Researcher: The binder covers a surface of helix, strands and loops, where hydrophobic side chains lie among charged ones. The target is a GOLD domain-containing protein from Bacteroidota.

Its sequence is: MRNSYLIFALFAIFIMNNNAAKAQSGQELVDLCNIIADDATYLKDFQVKLDAAKPGEEKPNMKFSVVLSKSTQYRFSICNSKDYTGKAIVSLYDNNRLLGTNYLVATGKNYPFFDFKCQSTGVYHIFIDFKEGEQGLAVVLLSFVQKL

The starting minibinder, 69 residues long, is: SYDFFLNQYNLKRYERMSTEELEARLEKKESVLRYYEESGKGISEENRELLKAEIEYIRRELERRRRAQ

Predicted complex (target, then binder):
């Protein structure tokens, strides 16, 4: 009777470990991004999964808002899941003005991070979609680099 | 709006680290790269290229320090 509680408790612990492994793909990407951004301090992560664009429709996207402080350098790090072909494009706006991105239009190249030197405290908008509207899963990591 | 100096920020930081810190960081980066390549979980091409470039830079800096001794 009392050994049944111990067996159930051990089984529950095993299930919890397996559940951690199931969520590990998202958390694994966060951990990878932290390693890639290793000289910057973690602030926030955004996990983004978007379906492929439907023919004739605009690319799916996600938008987030954050408060950023003046005289501060931030880093946006992009870690795409290998399980999908989509390469995340991150675009930072203060209103409708583009302030930074990891995508170089002239070459079509996706970069794994970009930094932003914030000159004015306020609300900033993070727009995330996938190159060519492909299906994707990615983590975007916002980090503190330094005071300016 | 993309600034290539952002890559150089990481590289300059490595030059300021102690040899012991660089060796520990190199081991960690190599271990992470090996883990993703061997586990089948994978790493995106962009992150793989960045990680490899950082590993190579750290190796060159350690070699430079060894030759200067």
């Amino acid at each position: 009777m009392r050994n049944s509680y111990l067996i159930f408790a051990l089984f529950a612990i095993f299930i919890m470990n397996n559940n951690a492994a199931k969520a590990q793909s998202g958390q694994e990407l966060v951990d990878l991004c932290n390693i890639i951004a290793d000289d910057a301090t973690y602030l926030k992560d955004f996990q983004v999964k978007l379906d492929a664009a439907k023919p004739g429709e605009e690319k799916p996207n996600m938008k987030f808002s954050v408060v950023l402080s003046k005289s501060t350098q931030y880093r946006f790090s992009i870690c795409n899941s290998k399980d999908y072909t989509g390469k995340a494009i991150v675009s930072l706006y203060d209103n409708n003005r583009l302030l930074g991105t990891n995508y170089l239009v002239a070459t079509g190249k996706n970069y794994p991070f970009f930094d932003f030197k914030c000159q004015s405290t306020g609300v900033y908008h993070i727009f995330i979609d996938f190159k060519e509207g492909e299906q994707g899963l990615a983590v975007v990591l916002l980090s503190f680099v330094q005071k300016l | 709006s993309y600034d290539f100096f952002l890559n150089q920020y990481n590289l300059k930081r490595y030059e300021r680290m102690s040899t012991e810190e660089l060796e520990a960081r190199l081991e960690k980066k190599e271990s992470v790269l090996r883990y993703y390549e061997e586990s089948g979980k994978g790493i995106s091409e962009e992150n793989r290229e960045l990680l490899k470039a950082e590993i190579e830079y750290i190796r060159r800096e350690l070699e430079r320090r060894r030759r200067a001794q």

Modeller: All the structures and binding effects here are computed, not measured. Each mutant is made from the running best binder and compared with it.

Researcher: What does Y35W do? Y35, in helix 3, has no steady target contact.

Modeller: Predicted binding is reduced. The mutant cannot be placed reliably on the target, so the cause is unclear.

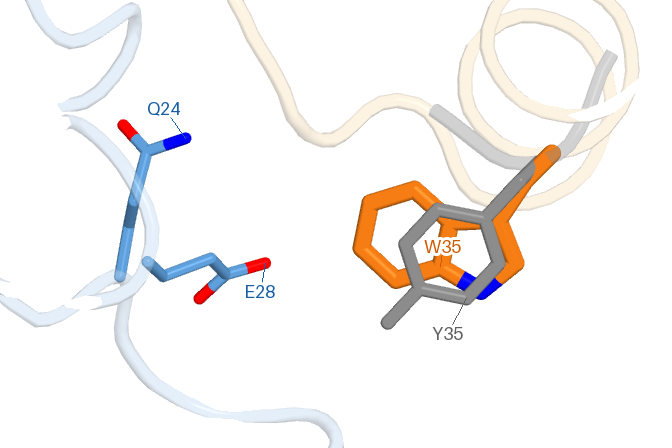
Y35W near target Q24 and E28, with the old side chain gray, the new one orange and target residues blue. These views use one predicted model apiece and draw its polar contacts as dashes; a bond that most other predictions lack is treated as absent in the text.

Researcher: And E46Y? In helix 4, E46 forms a salt bridge with target K87.

Modeller: That is computed to be strongly unfavorable. No dependable pose emerges, but neutral tyrosine cannot keep the charge pairing, which probably matters.

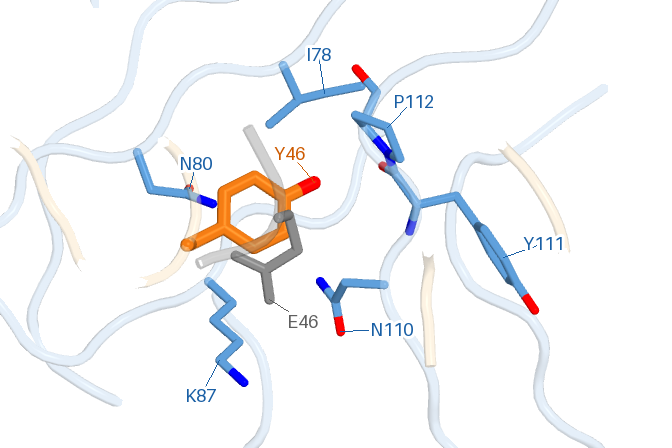
E46Y with target N80, K87 and P112.

Researcher: What about S1Q with R13L? S1 has no lasting partner, and R13, in helix 2, only grazes target D38 and D39.

Modeller: The mutant is less likely to bind, by the model, and its placement is uncertain. Losing a positive charge near those aspartates may hurt, though neither edit is isolated.

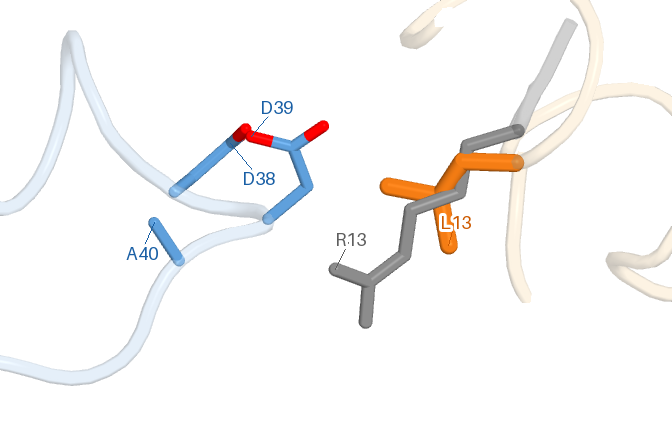
R13L overlaid near target D38, D39 and A40.

Researcher: Take Y9F, K29Y and Y36F together. Loop residue Y9 rests on target V145, while in helix 3, K29 pairs with target D38 and Y36 lies against target L32.

Modeller: Predicted binding is greatly reduced, with no trustworthy pose. The edits remove hydroxyls and a positive charge, and any of those losses could contribute.

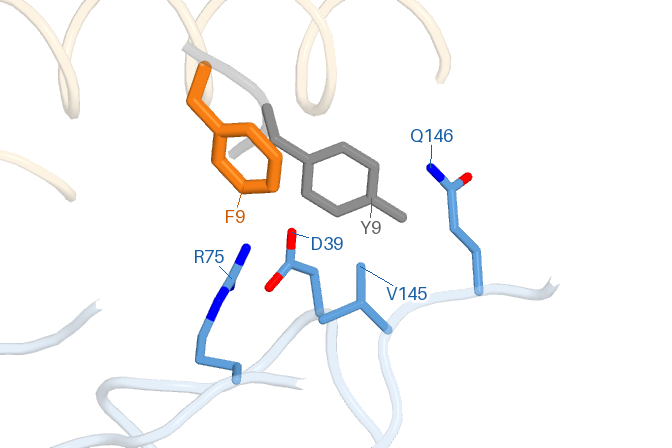
Y9F overlaid near target D39, R75 and V145.

Researcher: How about F5W, Y35W and E54L? F5, in helix 1, and Y35 make no steady contact, while E54, in helix 4, brushes target I36.

Modeller: Predicted binding is improved, and this becomes the running best. W5 meets target F113, W35 meets target L32, and L54 sits against target I36. Binder Y14 also reaches target D39, while binder R25 and K29 gain hydrogen bonds to the target backbone. Leucine plausibly suits the nonpolar I36 better than glutamate does, but no single edit can take the credit. Y35W alone is computed to be unfavorable, so its companions may offset or alter its effect.

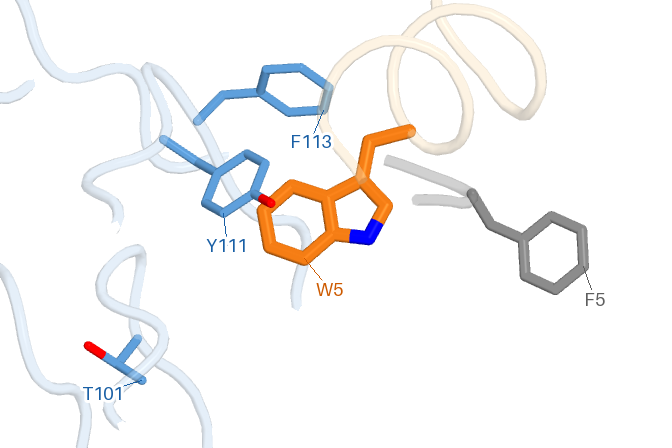
F5W overlaid near target T101, Y111 and F113.

Researcher: What happens with K29E? K29 now hydrogen-bonds to the backbone of target I35 and I36 and forms a salt bridge with target D38.

Modeller: By the model, binding is far less likely. There is no reliable pose, but the glutamate side chain cannot donate those hydrogen bonds and would probably repel the aspartate.

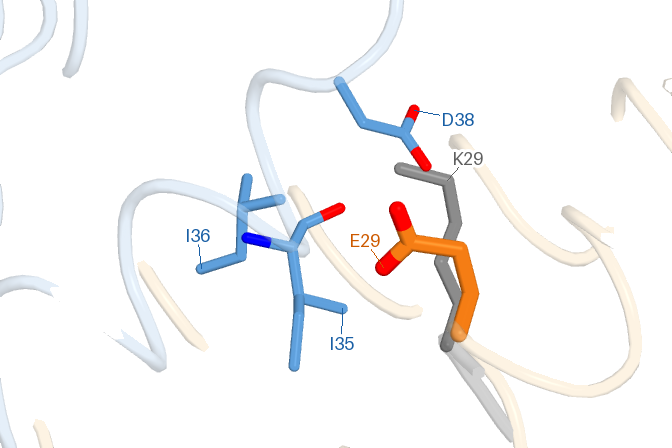
K29E overlaid near target I35, I36 and D38.

Researcher: And R25G? R25 lies against target D38, pairing with its charge and hydrogen-bonding to its backbone.

Modeller: The edit is computed to be unfavorable. G25 holds no steady contact, and binder K29 loses its hydrogen bond to target I35, although binder Y14 gains contact with target D38. Losing the arginine's grip is the likely cause, and glycine may also loosen helix 3.

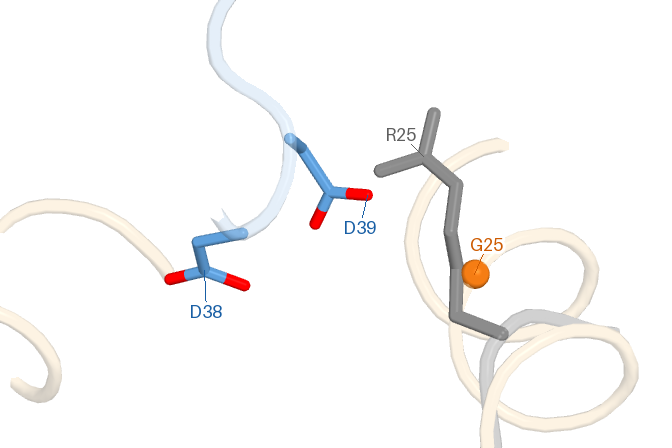
R25G beside target D38 and D39.

Researcher: What of S44T? This loop serine touches target N80, and their backbones share a hydrogen bond.

Modeller: It is computed to be favorable and joins the running best. T44 still touches target N80, but the backbone bond goes, as does the bond from binder N47 to that residue. The contacts do not explain the gain.

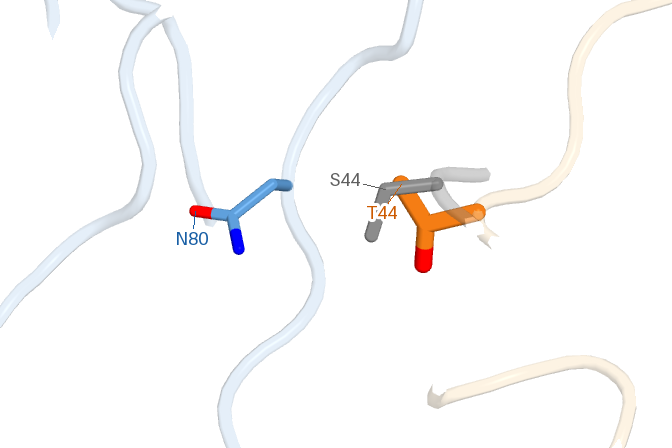
S44T beside target N80.

Researcher: Consider K41E, N47F and L54I. Loop residue K41 is only just in reach of target E28, N47 in helix 4 sits against target I36 and C79, and L54 also meets that isoleucine.

Modeller: Predicted binding is sharply reduced, and the complex is uncertain. Phenylalanine might crowd the space asparagine occupies, or glutamate might repel target E28, but the effects cannot be separated.

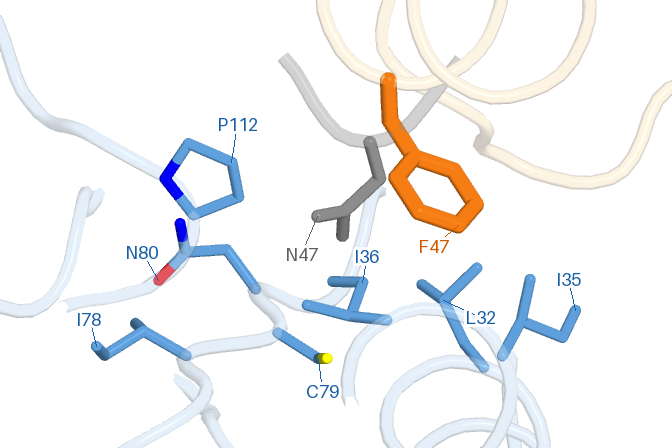
N47F among target I36, I78, C79 and N80.

Researcher: What do L6F and E27R, in helices 1 and 3, do? Neither original residue contacts the target consistently.

Modeller: This mutant is more likely to bind, by the model, and both edits carry forward. The new residues have no steady contacts either. Elsewhere, binder W5 gains contact with target Y111, binder Y9 hydrogen-bonds to target R75, and binder K29 bonds to the backbone of target I36. The benefit may be indirect, perhaps through how the helices settle.

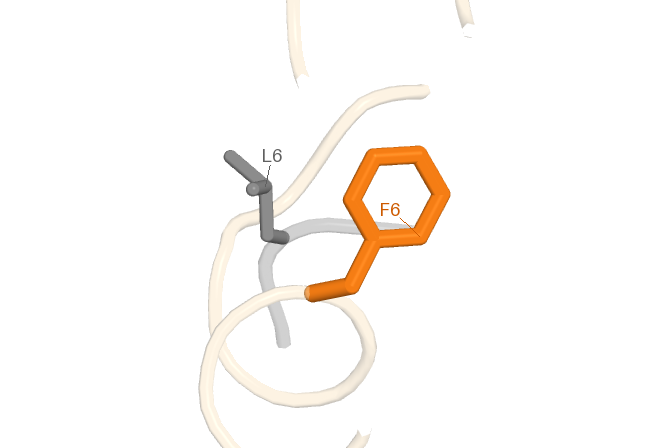
L6F in overlay, with no target residue close enough to draw.

Researcher: And K41Q with T44K? K41 forms a salt bridge with target E28, and T44 touches target N80 and K82.

Modeller: The pair is computed to be very unfavorable. Q41 loses the bridge, and the binder shifts. K44 hydrogen-bonds to the target backbone at N80, S81 and Y84, yet binder Y9 loses its bonds to target I36 and R75. The new loop contacts seem to come at the expense of the wider fit.

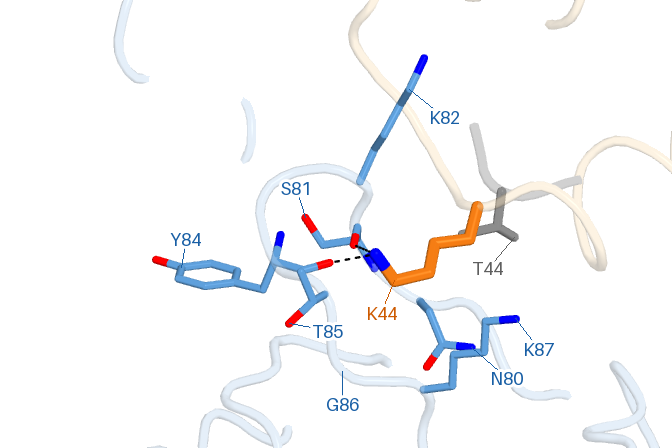
T44K with target N80, S81, Y84 and K87.

Researcher: How do K28R, K41E and L51A fare? K28, in helix 3, leans on target I35, K41 pairs with target E28, and L51, in helix 4, rests against target I36.

Modeller: The model makes this mutant much less likely to bind and finds no convincing placement. Reversing the charge that faces target E28 may hurt, as may leaving target I36 less covered, but neither change is tried alone.

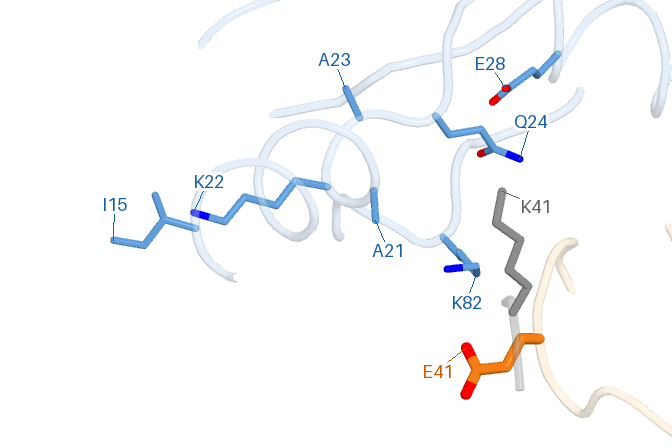
K41E near target K22, Q24, E28 and K82.

Researcher: What about Y9F alone? Y9 lies against target R75 and F113, and hydrogen-bonds to target D39, R75 and the I36 backbone.

Modeller: Predicted binding is greatly reduced. F9 touches target Q73 instead, and binder K29 loses its bonds to the target backbone, despite some new contacts elsewhere. Only a hydroxyl is removed, which suggests that its hydrogen bonds help position the whole binder.

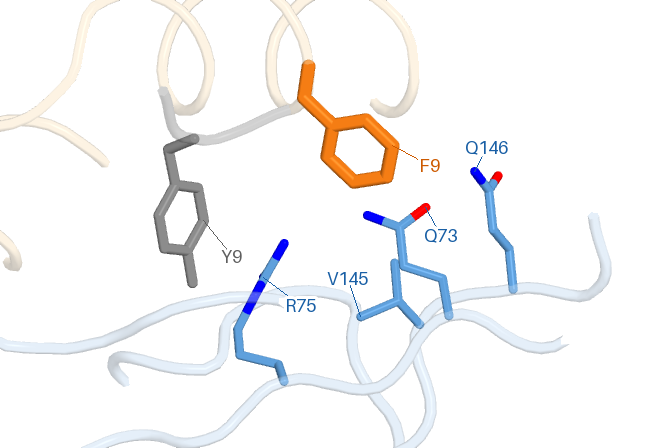
Y9F overlaid near target Q73, R75 and V145.

Researcher: Suppose the edits are R25L, S31N and W35Y, all in helix 3. R25 touches target D38 and bonds to its backbone, S31 has no regular partner, and W35 skims target E28.

Modeller: Together they are computed to be highly unfavorable. L25 hardly reaches target D38, and neither N31 nor Y35 keeps a contact. Binder Y9 also loses its bonds to target I36 and R75 and its contact with target F113. Leucine lacks arginine's length and hydrogen-bond donors, which may account for part of the loss.

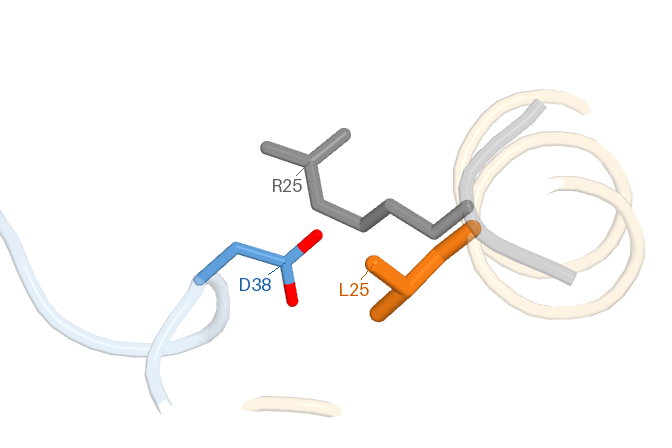
R25L beside target D38.

Researcher: And R25W, S31G and N47S? R25 holds target D38, S31 has no stable contact, and N47 hydrogen-bonds to the backbone of target I78 while touching target I36 and C79.

Modeller: Binding is far less likely, by the model, and the pose is unresolved. Tryptophan has no positive charge, serine may be too short for asparagine's bond, and glycine can weaken a helix. Any of these could be responsible.

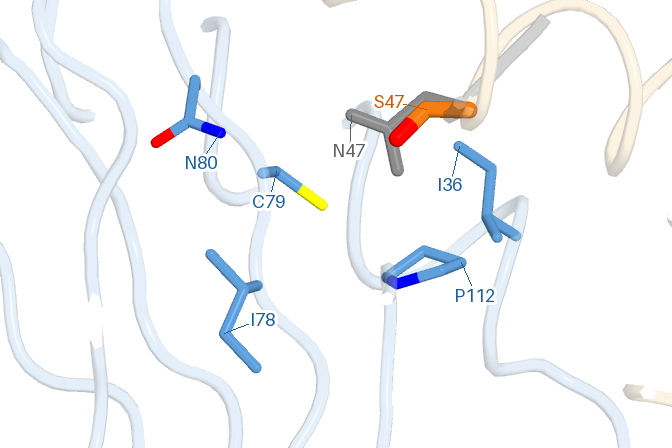
N47S among target I36, I78, C79 and N80.

Researcher: What comes of R25N with L50M? R25 has the same hold on target D38, and L50, in helix 4, lies against target I36 and P112.

Modeller: Predicted binding is reduced. N25 hydrogen-bonds to target D38, and M50 touches target I36 and F113. However, binder Y9 loses target R75, and binder R13 loses its bond to the backbone of target D39. The replacements find partners but seem to disturb the surrounding polar contacts.

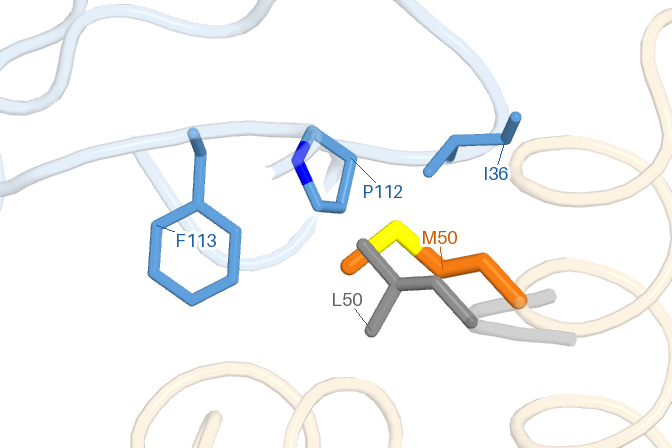
L50M with target I36, P112 and F113.

Researcher: Which design is best overall?

Modeller: The one carrying F5W, L6F, E27R, Y35W, S44T and E54L. Its predicted binding is greatly improved over the start, and its interface is modelled with confidence.

Its sequence is: SYDFWFNQYNLKRYERMSTEELEARLRKKESVLRWYEESGKGITEENRELLKALIEYIRRELERRRRAQ

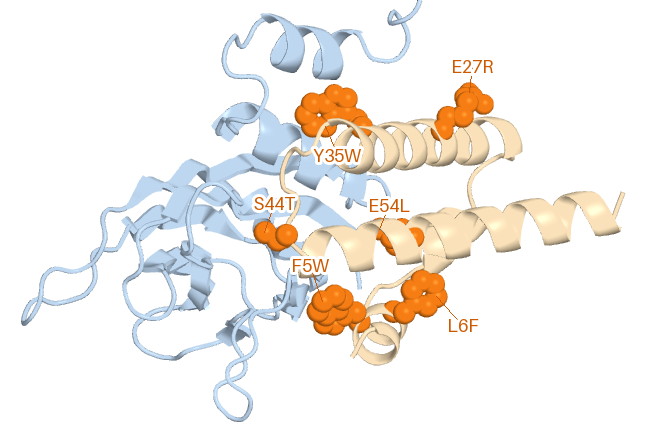
The whole final complex, with the target pale blue, the binder pale orange and side chains that differ from the start as orange spheres.

Researcher: So what does this target want from a binder?

Modeller: The predictions favor nonpolar cover for target L32, I35 and I36, supplied by binder V32, Y36, I43, L50, L51 and L54, with binder aromatics F4 and W5 against target Y111. Around that patch they favor complementary charges: binder R25 and K29 at target D38, binder K41 at target E28, and binder E46 at target K87. Binder position 9 needs tyrosine's hydroxyl, threonine is preferred to serine at 44, and asparagine at 47 reaches the target backbone.

They disfavor removing or reversing those charges, dropping that hydroxyl, and gaining local contacts while binder Y9 loses its partners. The evidence is clearest at binder positions 9, 25, 29, 44 and 46, where single edits isolate the effect. The other preferences are inferred from combined edits and modelled contacts.